Mutating a nanobody against the XerD core-binding domain

The target was the core-binding domain of tyrosine recombinase XerD from Neisseria meningitidis serogroup A.

Target sequence: MEEGLIDRLLETLWLDRRLNQNTLNGYRRDLEKIARRLSQSGRMLKDADEADLAAAVYVDGEQRSSQARALSACKRLYIWME

Starting nanobody, numbered sequentially rather than by an antibody scheme: QLQLQESGPGLVKPSETLSLTCTVSGGSSRFYLFDWGWIRQPPGKGLEWIGDIEAPRITNYNPSLENRVTISVDTSKNQFSLKLSSVTAADTAVYYCARLLKEGGGGIEIPVRGQGTLVTVSS

The two are predicted to dock like this:
Amino acid sequence: MEEGLIDRLLETLWLDRRLNQNTLNGYRRDLEKIARRLSQSGRMLKDADEADLAAAVYVDGEQRSSQARALSACKRLYIWME
Amino acid sequence: QLQLQESGPGLVKPSETLSLTCTVSGGSSRFYLFDWGWIRQPPGKGLEWIGDIEAPRITNYNPSLENRVTISVDTSKNQFSLKLSSVTAADTAVYYCARLLKEGGGGIEIPVRGQGTLVTVSS
Repeated sequence: MEEGLIDRLLETLWLDRRLNQNTLNGYRRDLEKIARRLSQSGRMLKDADEADLAAAVYVDGEQRSSQARALSACKRLYIWME
Repeated sequence: QLQLQESGPGLVKPSETLSLTCTVSGGSSRFYLFDWGWIRQPPGKGLEWIGDIEAPRITNYNPSLENRVTISVDTSKNQFSLKLSSVTAADTAVYYCARLLKEGGGGIEIPVRGQGTLVTVSS
């Protein structure tokens, strides 16, 4: 399940001590939200392409700052998975 | 594993345009998501950030070079490029392409970069 993947990423980032806990909590919420949206179309974070991510991140009624944080979290996940 | 490879002429005449391409292979297929940039290291000097391109295709250039720099991307080929016009001997350096991560507080992290390519500006 992607939840375990998210947990491992956030633990790694926490141990690196470059991000505070509020940011990490935000990343968790963002990644879990994006994962839920992707699953509605049969996709996972690890499999999402550009269109999948755009649809999952840029949702009407959400603030631009929340969208930017979600993208940052996705970037961190994908780099870590390499 | 993610790999970046610089390609282009190693010798450029003064006043001409330096042109390099970075091909991104391996790793994530999410080329469109990340920030891609160019840095250089003149002989005996430190690294100098040249510029980058970030989603949604916003270019950011070093102010000292911005009049001469163009960075572009071709997402269909997983490539991005540097053009530096009107070069002089001062532009002789090792040029690196890189995937950049920008942090709050103004920091720039370079998680992956190419091996670098020497470009000499000489007659």

All structures and binding outcomes described here were predicted by computation, not measured.

The first mutant was p.Arg30Gln + p.Phe34Val, both in the binder's CDR1. Arg30 had hydrogen-bonded to the backbone of target Lys46 and Ala48 and rested on Tyr78, while Phe34 had covered target Lys75, Tyr78 and Ile79. Predicted affinity was far lower, and the starting design remained the incumbent. No reliable pose emerged, though both shorter side chains may have fallen short of their partners.

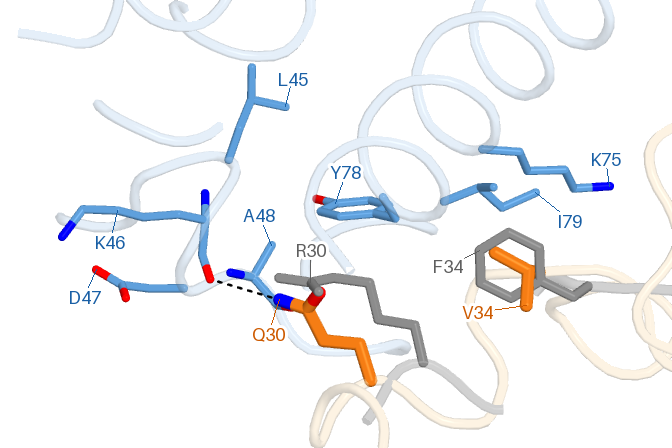
Close-up of p.Arg30Gln + p.Phe34Val near target Lys46, Ala48 and Tyr78, with old side chains gray, new ones orange and target residues blue. The close-ups each come from a single predicted structure, whose polar contacts are dashed; the text counts only contacts that most of the models share.

Next came p.Tyr32His + p.Asp35Tyr, also in CDR1. Tyr32 had lain against target Asp49 and Glu50, hydrogen-bonding to the latter's backbone, and Asp35 had formed a salt bridge with target Lys75. The pair was predicted to diminish binding and was dropped. The complex could not be modelled with confidence; removing the negative charge beside target Lys75 was one plausible cost.

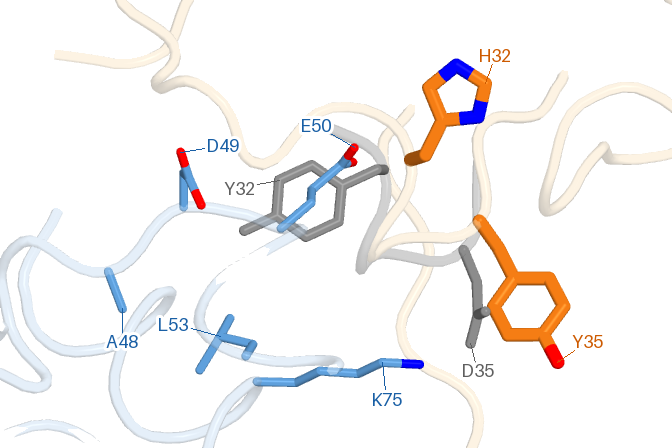
The mutations p.Tyr32His + p.Asp35Tyr with target Asp49, Glu50 and Lys75.

In p.Phe34Ile + p.Glu109Trp, the binder exchanged the CDR1 ring lying on target Lys75, Tyr78 and Ile79, along with a CDR3 acid paired with target Arg18 and Arg76. A large predicted loss left the incumbent in place. Without a trustworthy pose, the missing ring, missing charge and added bulk all remained possible causes.

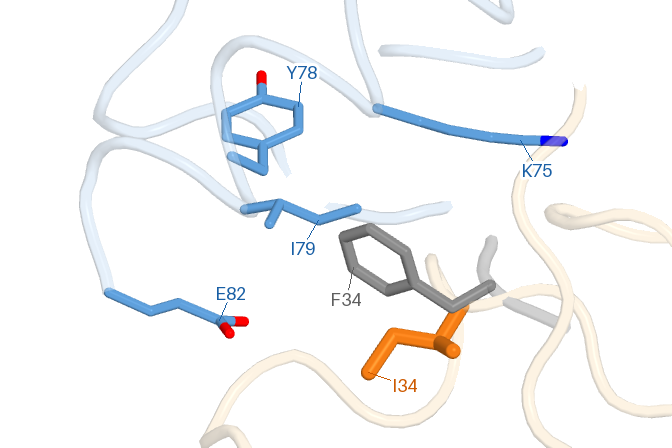
The p.Phe34Ile site beside target Lys75, Tyr78 and Ile79.

The mutant p.Phe34Tyr + p.Gly104Pro added a hydroxyl to that same ring and replaced a CDR3 glycine that had no stable target contact. Predicted affinity was slightly higher, making this the incumbent. Tyr34 lay on target Lys75 and Ile79, and Pro104 grazed target Arg69 and Ser72. Binder Glu103 gained a hydrogen bond to target Tyr27, while binder Pro111 left target Ile79. The retained ring probably preserved packing, and proline may have stiffened the loop, but their effects could not be separated.

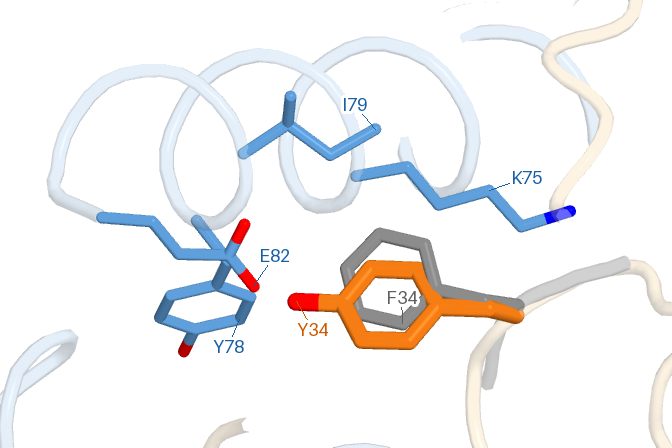
The p.Phe34Tyr site with target Lys75, Tyr78, Ile79 and Glu82.

With p.Tyr34Ile + p.Leu101Tyr, neighbours on target Ile79 changed together: Tyr34 had also touched target Lys75, and CDR3 Leu101 had touched target Arg76. The combination was predicted to diminish binding sharply and was discarded. It gave no dependable pose. Isoleucine may have covered the helix less well than a ring, or tyrosine may have suited the leucine's site poorly.

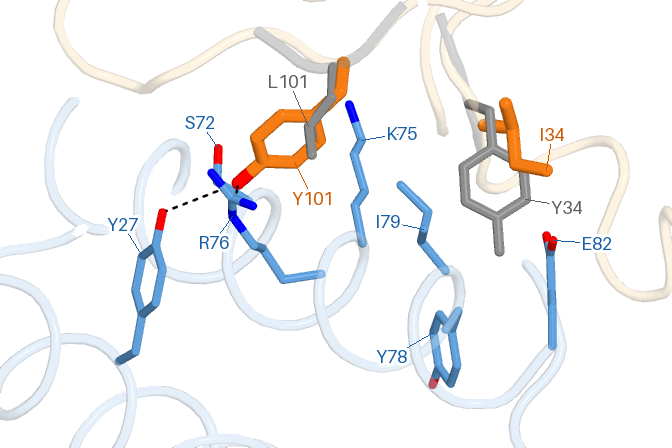
The mutations p.Tyr34Ile + p.Leu101Tyr around target Lys75, Arg76 and Ile79.

The mutant p.Tyr32Arg + p.Ile108Leu altered the CDR1 tyrosine that rested on target Glu50 and bonded to its backbone, plus a CDR3 residue without lasting contacts. It brought a predicted gain, and both mutations were carried forward. Arg32 packed against target Glu50 with a backbone hydrogen bond, and binder Phe31 gained a backbone bond to the same residue. Leu108 stayed off the target. Binder Pro111 regained target Ile79, and binder Glu103 lost target Tyr27. A positive charge near the acidic target Asp49 and Glu50 plausibly helped, although no salt bridge appeared in this model.

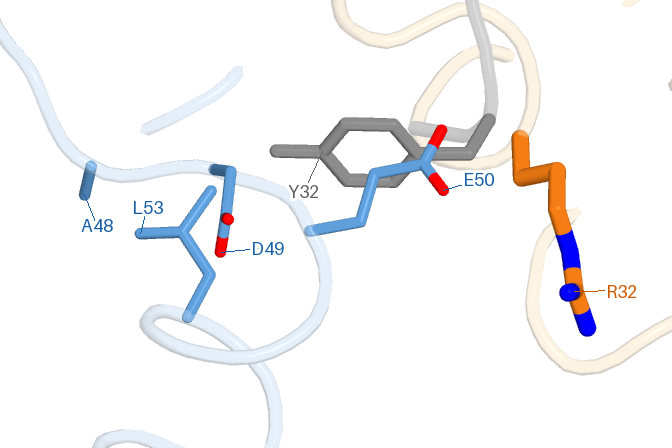
The p.Tyr32Arg site next to target Asp49, Glu50 and Leu53.

In CDR3, p.Glu103Asp + p.Gly106Ser shortened an acid paired with target Arg76 and replaced a glycine with no consistent contact. Predicted affinity was far higher, and this mutant became the incumbent. Asp103 kept the salt bridge, hydrogen-bonded to target Tyr27 and packed against target Leu19, while Ser106 only brushed target Arg18 and Leu19. Binder Arg32 now formed a salt bridge with target Glu50, though binder Leu33 and Pro111 lost some packing. The shorter acid may have fitted more neatly between its partners, but a contribution from serine could not be excluded.

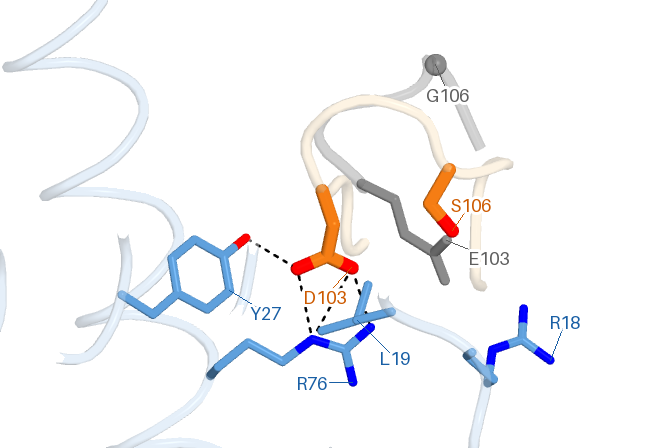
The mutations p.Glu103Asp + p.Gly106Ser with target Arg18, Leu19, Tyr27 and Arg76.

Then came p.Leu33Asp + p.Arg99Leu. CDR1 Leu33 had sat against target Lys75 and Tyr78, and CDR3 Arg99 had touched target Ile79 and paired with target Glu82. The predicted loss was large, and neither was kept. Asp33 lay close to the similarly charged target Glu50, and Leu99 retained only the packing. The binder shifted, losing the backbone bonds from its Phe31 and Arg32 to target Glu50. Repulsion and the broken salt bridge probably both mattered.

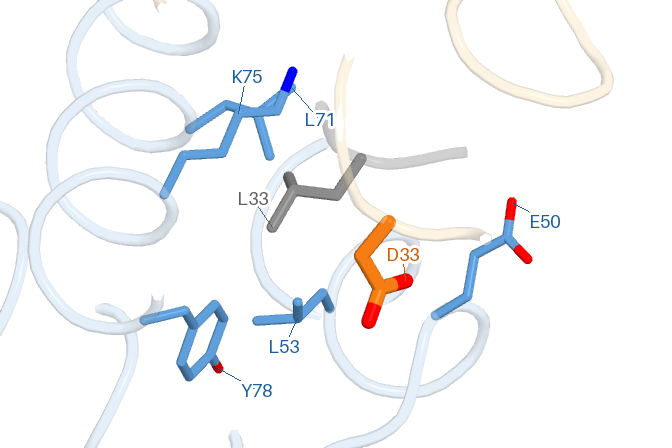
The p.Leu33Asp site among target Glu50, Leu53, Lys75 and Tyr78.

The mutant p.Ala55Ser + p.Lys102Arg changed peripheral residues: CDR2 Ala55 had skimmed target Tyr58 and Leu71, and CDR3 Lys102 had skimmed target Tyr27 and Ser72. Predicted binding was essentially unchanged, so the incumbent stood. Ser55 remained marginal, Arg102 made a backbone hydrogen bond to target Ser72, and binder Arg32 lost its salt bridge. These edge positions seemed to tolerate conservative changes.

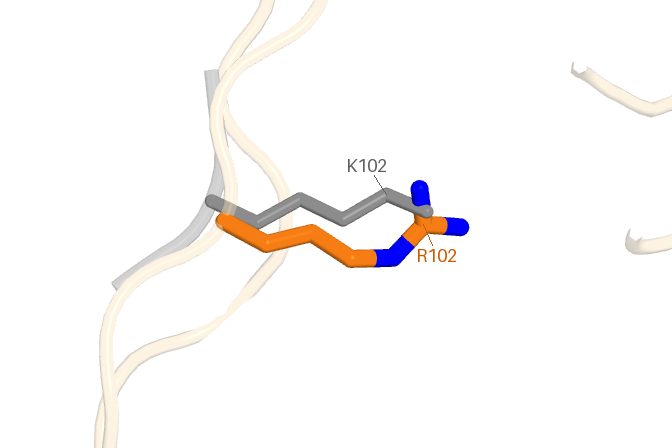
The p.Lys102Arg site, with no target residue near enough to be drawn.

In p.Leu101Tyr + p.Glu109Tyr, tyrosines replaced the leucine on target Arg76 and Ile79 and the glutamate that bridged target Arg18 and Arg76 near the acidic target Asp16. Predicted affinity was much lower, and the mutant was set aside. Tyr101 kept the leucine's partners, but Tyr109 merely leaned on target Arg18. Binder Tyr34 and Arg99 lost packing, and binder Arg32 its salt bridge. Besides removing a charge, the bulky rings may have disturbed the surrounding fit.

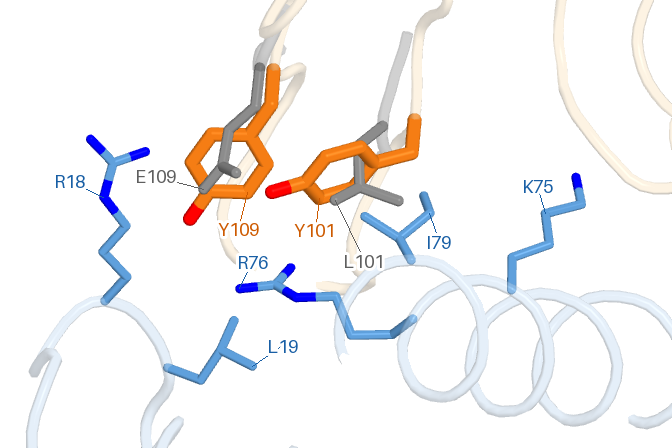
The mutations p.Leu101Tyr + p.Glu109Tyr near target Arg18, Arg76 and Ile79.

The pair p.Pro56Asn + p.Glu109Gln replaced a CDR2 proline resting on target Tyr58 and neutralised the same arginine-bound glutamate. It was predicted to diminish binding and was not retained. Asn56 still touched target Tyr58 and added a hydrogen bond to it, while Gln109 traded the salt bridges for a hydrogen bond to target Arg17. The new bonds apparently did not make up for losing proline's rigidity, the charge, or both.

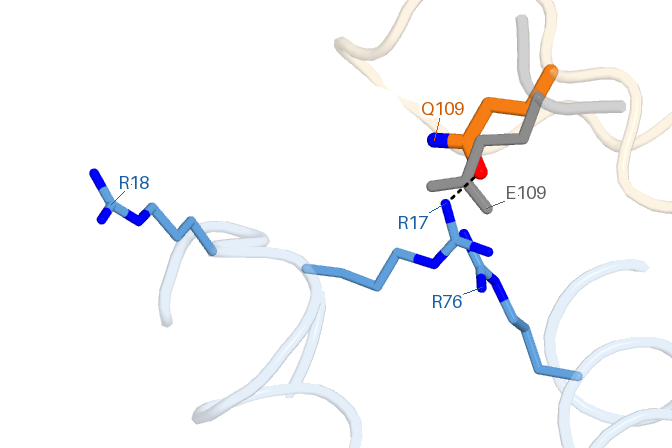
The p.Glu109Gln site with target Arg17, Arg18 and Arg76.

In p.Leu101Ile + p.Glu109Gln, that glutamine accompanied an isomer of the leucine lying on target Arg76 and Ile79. Predicted affinity held about level, and the incumbent stayed. Ile101 kept the same partners, Gln109 only grazed target Arg18 and Arg76, and binder Leu33 picked up target Leu53 and Leu71. Unless this packing compensated, the Glu109 salt bridges were dispensable, which pointed toward p.Pro56Asn in the preceding loss.

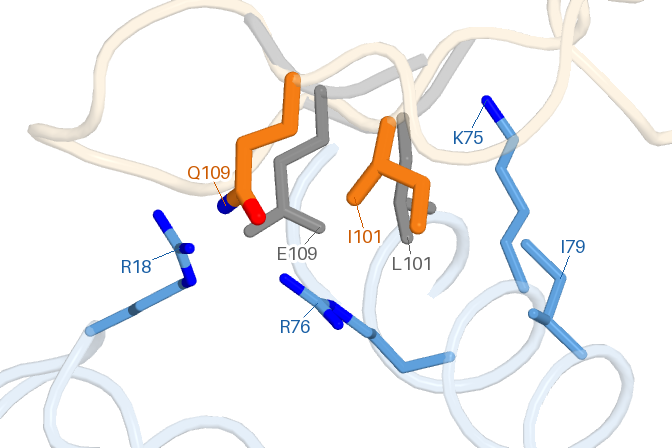
The mutations p.Leu101Ile + p.Glu109Gln beside target Arg18, Arg76 and Ile79.

The mutant p.Glu54Asp + p.Leu101Ile repeated the isoleucine swap and shortened a CDR2 acid that had paired with target Lys75. A slight predicted loss followed, so it was not adopted. Ile101 again lay on target Arg76 and Ile79, but Asp54 made no persistent contact. Aspartate was probably too short to reach the lysine.

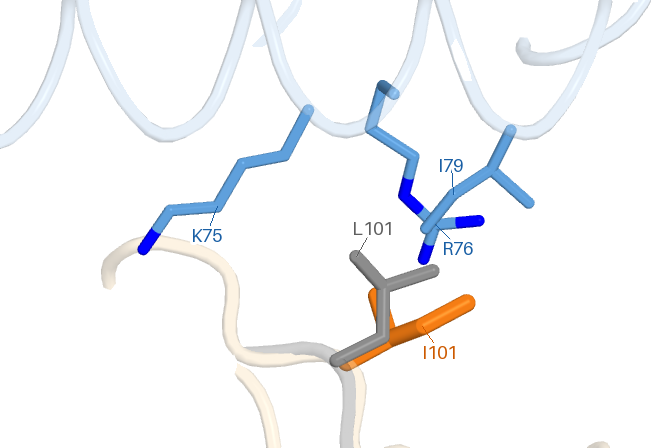
The p.Leu101Ile site with target Lys75, Arg76 and Ile79.

Next, p.Leu33Val + p.Arg99His revisited the leucine on target Lys75 and Tyr78 and the arginine on target Ile79 and Glu82. This was predicted to diminish binding greatly and was rejected. Val33 touched target Leu71 and made a backbone hydrogen bond to Lys75, while His99 kept target Ile79 without the salt bridge. Binder Phe31 and Arg32 again lost their backbone bonds to target Glu50. No acid had been introduced this time, suggesting that leucine's reach, arginine's charge or both were important.

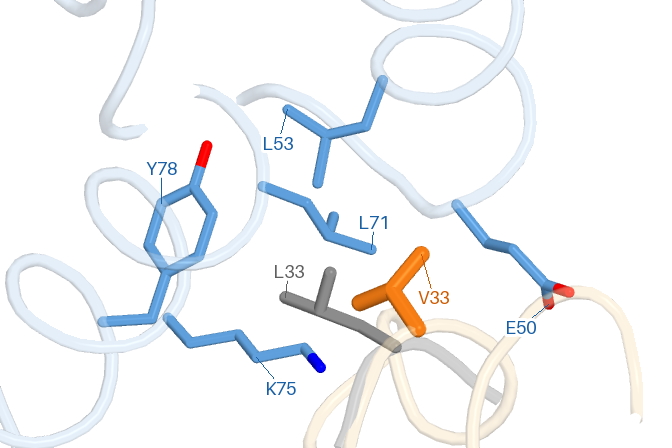
The p.Leu33Val site among target Leu71, Lys75 and Tyr78.

With p.Pro56Phe + p.Asp103Tyr, aromatic residues replaced the proline on target Tyr58 and the aspartate engaging target Leu19, Tyr27 and Arg76. Predicted affinity was far lower than the incumbent's, and both were dropped. Phe56 spread over target Ala54, Tyr58 and Leu71. Tyr103 hydrogen-bonded to target Arg18 and packed against it, Leu19 and Arg76, while binder Glu109 lost its hold on target Arg18. Extra packing seemingly could not replace the aspartate's polar bonds, although losing proline may also have hurt.

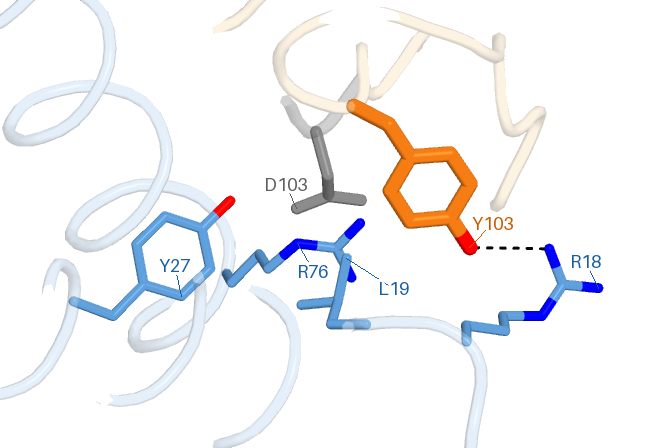
The p.Asp103Tyr site with target Arg18, Leu19, Tyr27 and Arg76.

The mutant p.Tyr34Met + p.Lys102Arg changed the ring on target Lys75 and Ile79 and the lysine lightly touching target Tyr27 and Ser72. The result was a predicted loss, leaving the incumbent unchanged. Met34 kept the ring's partners, and Arg102 again made a backbone bond to target Ser72. However, binder Arg30 lost its bond to target Lys46, and binder Arg32 loosened from target Glu50. Since Arg102 had appeared harmless earlier, the flexible methionine was the likelier cause.

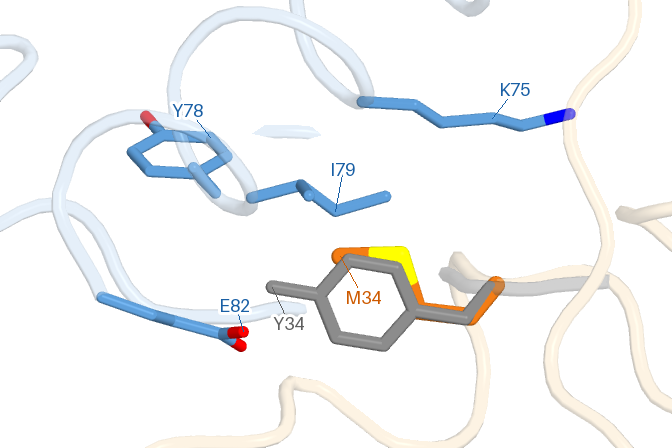
The p.Tyr34Met site beside target Lys75, Tyr78 and Ile79.

In p.Ala55Phe + p.Pro104Gln, the alanine had scarcely reached target Tyr58 and Leu71, whereas the proline by now rested on target Thr23 and Tyr27. Predicted affinity was lower, and the mutant was not kept. Phe55 packed against target Ala54, Tyr58 and Leu71, but Gln104 only brushed target Ser65 and Arg69. Binder Asp103 lost target Leu19, and binder Tyr34 lost target Lys75. A looser CDR3 or a nudge from the new ring could have been responsible.

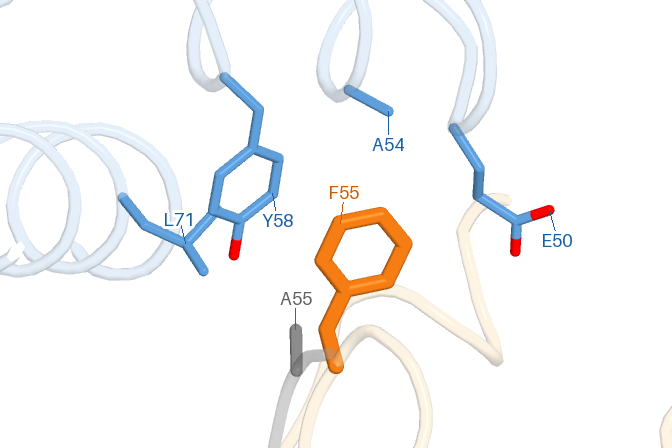
The p.Ala55Phe site with target Ala54, Tyr58 and Leu71.

The mutant p.Arg30Tyr + p.Phe31His changed adjacent CDR1 residues. Arg30 had bonded to the backbone of target Lys46 and Ala48 and lain on target Glu50 and Tyr78, and Phe31 had made a backbone bond to target Glu50. A large predicted loss ruled it out. The pose moved, placing Tyr30 on target Met81 and Glu82, with His31 just reaching the latter. Binder Arg32 gave up its bonds to target Glu50 for the backbone of target Leu45 and Lys46. The original pair had probably held CDR1 in register.

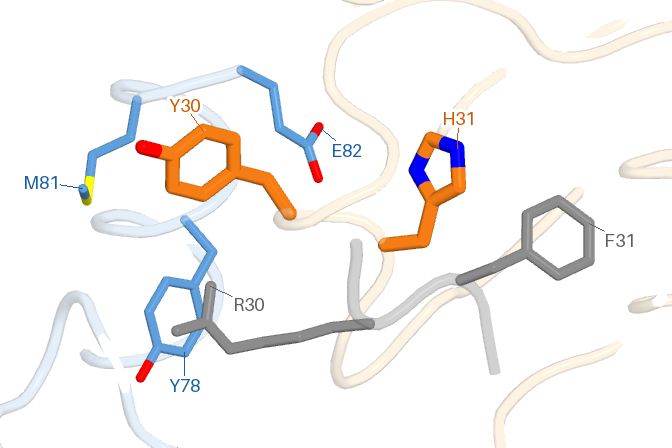
The mutations p.Arg30Tyr + p.Phe31His near target Tyr78, Met81 and Glu82, with the old binder laid onto the new pose.

The best design overall carried p.Tyr32Arg + p.Phe34Tyr + p.Glu103Asp + p.Gly104Pro + p.Gly106Ser + p.Ile108Leu. Its predicted affinity was far higher than the starting nanobody's, and its interface was modelled with confidence.

Final sequence: QLQLQESGPGLVKPSETLSLTCTVSGGSSRFRLYDWGWIRQPPGKGLEWIGDIEAPRITNYNPSLENRVTISVDTSKNQFSLKLSSVTAADTAVYYCARLLKDPGSGLEIPVRGQGTLVTVSS

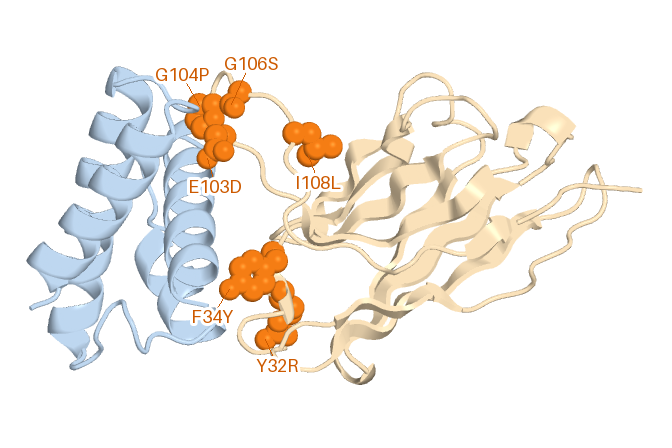
The whole final complex, with the target pale blue, the binder pale orange and side chains that differ from the start as orange spheres.

Because mutations came in pairs, the preferences of single positions remained inferences. In the binder's CDR1, the predictions favored Arg30 reaching the target backbone at Lys46 and Ala48, Arg32 facing target Glu50, and backbone bonds from positions 31 and 32 to that glutamate. They also favored leucine at 33 and an aromatic ring at 34 against the target helix bearing Lys75, Tyr78 and Ile79, with binder Asp35 and the longer Glu54 meeting target Lys75. In CDR3, they favored Arg99 opposite target Glu82, leucine or isoleucine at 101, a short acid at 103 between target Tyr27 and Arg76, and proline at 104.

Binder positions 55 and 102 appeared to accept conservative changes, and 109 could accept glutamine. The predictions disfavored mutants that put aromatic residues at binder positions 101, 103 or 109, replaced Pro56, shortened Leu33, or removed Arg30, Arg99 or the ring at 34. Overall, they favored matched charges and side chains of fitting length around a compact hydrophobic patch over added bulk.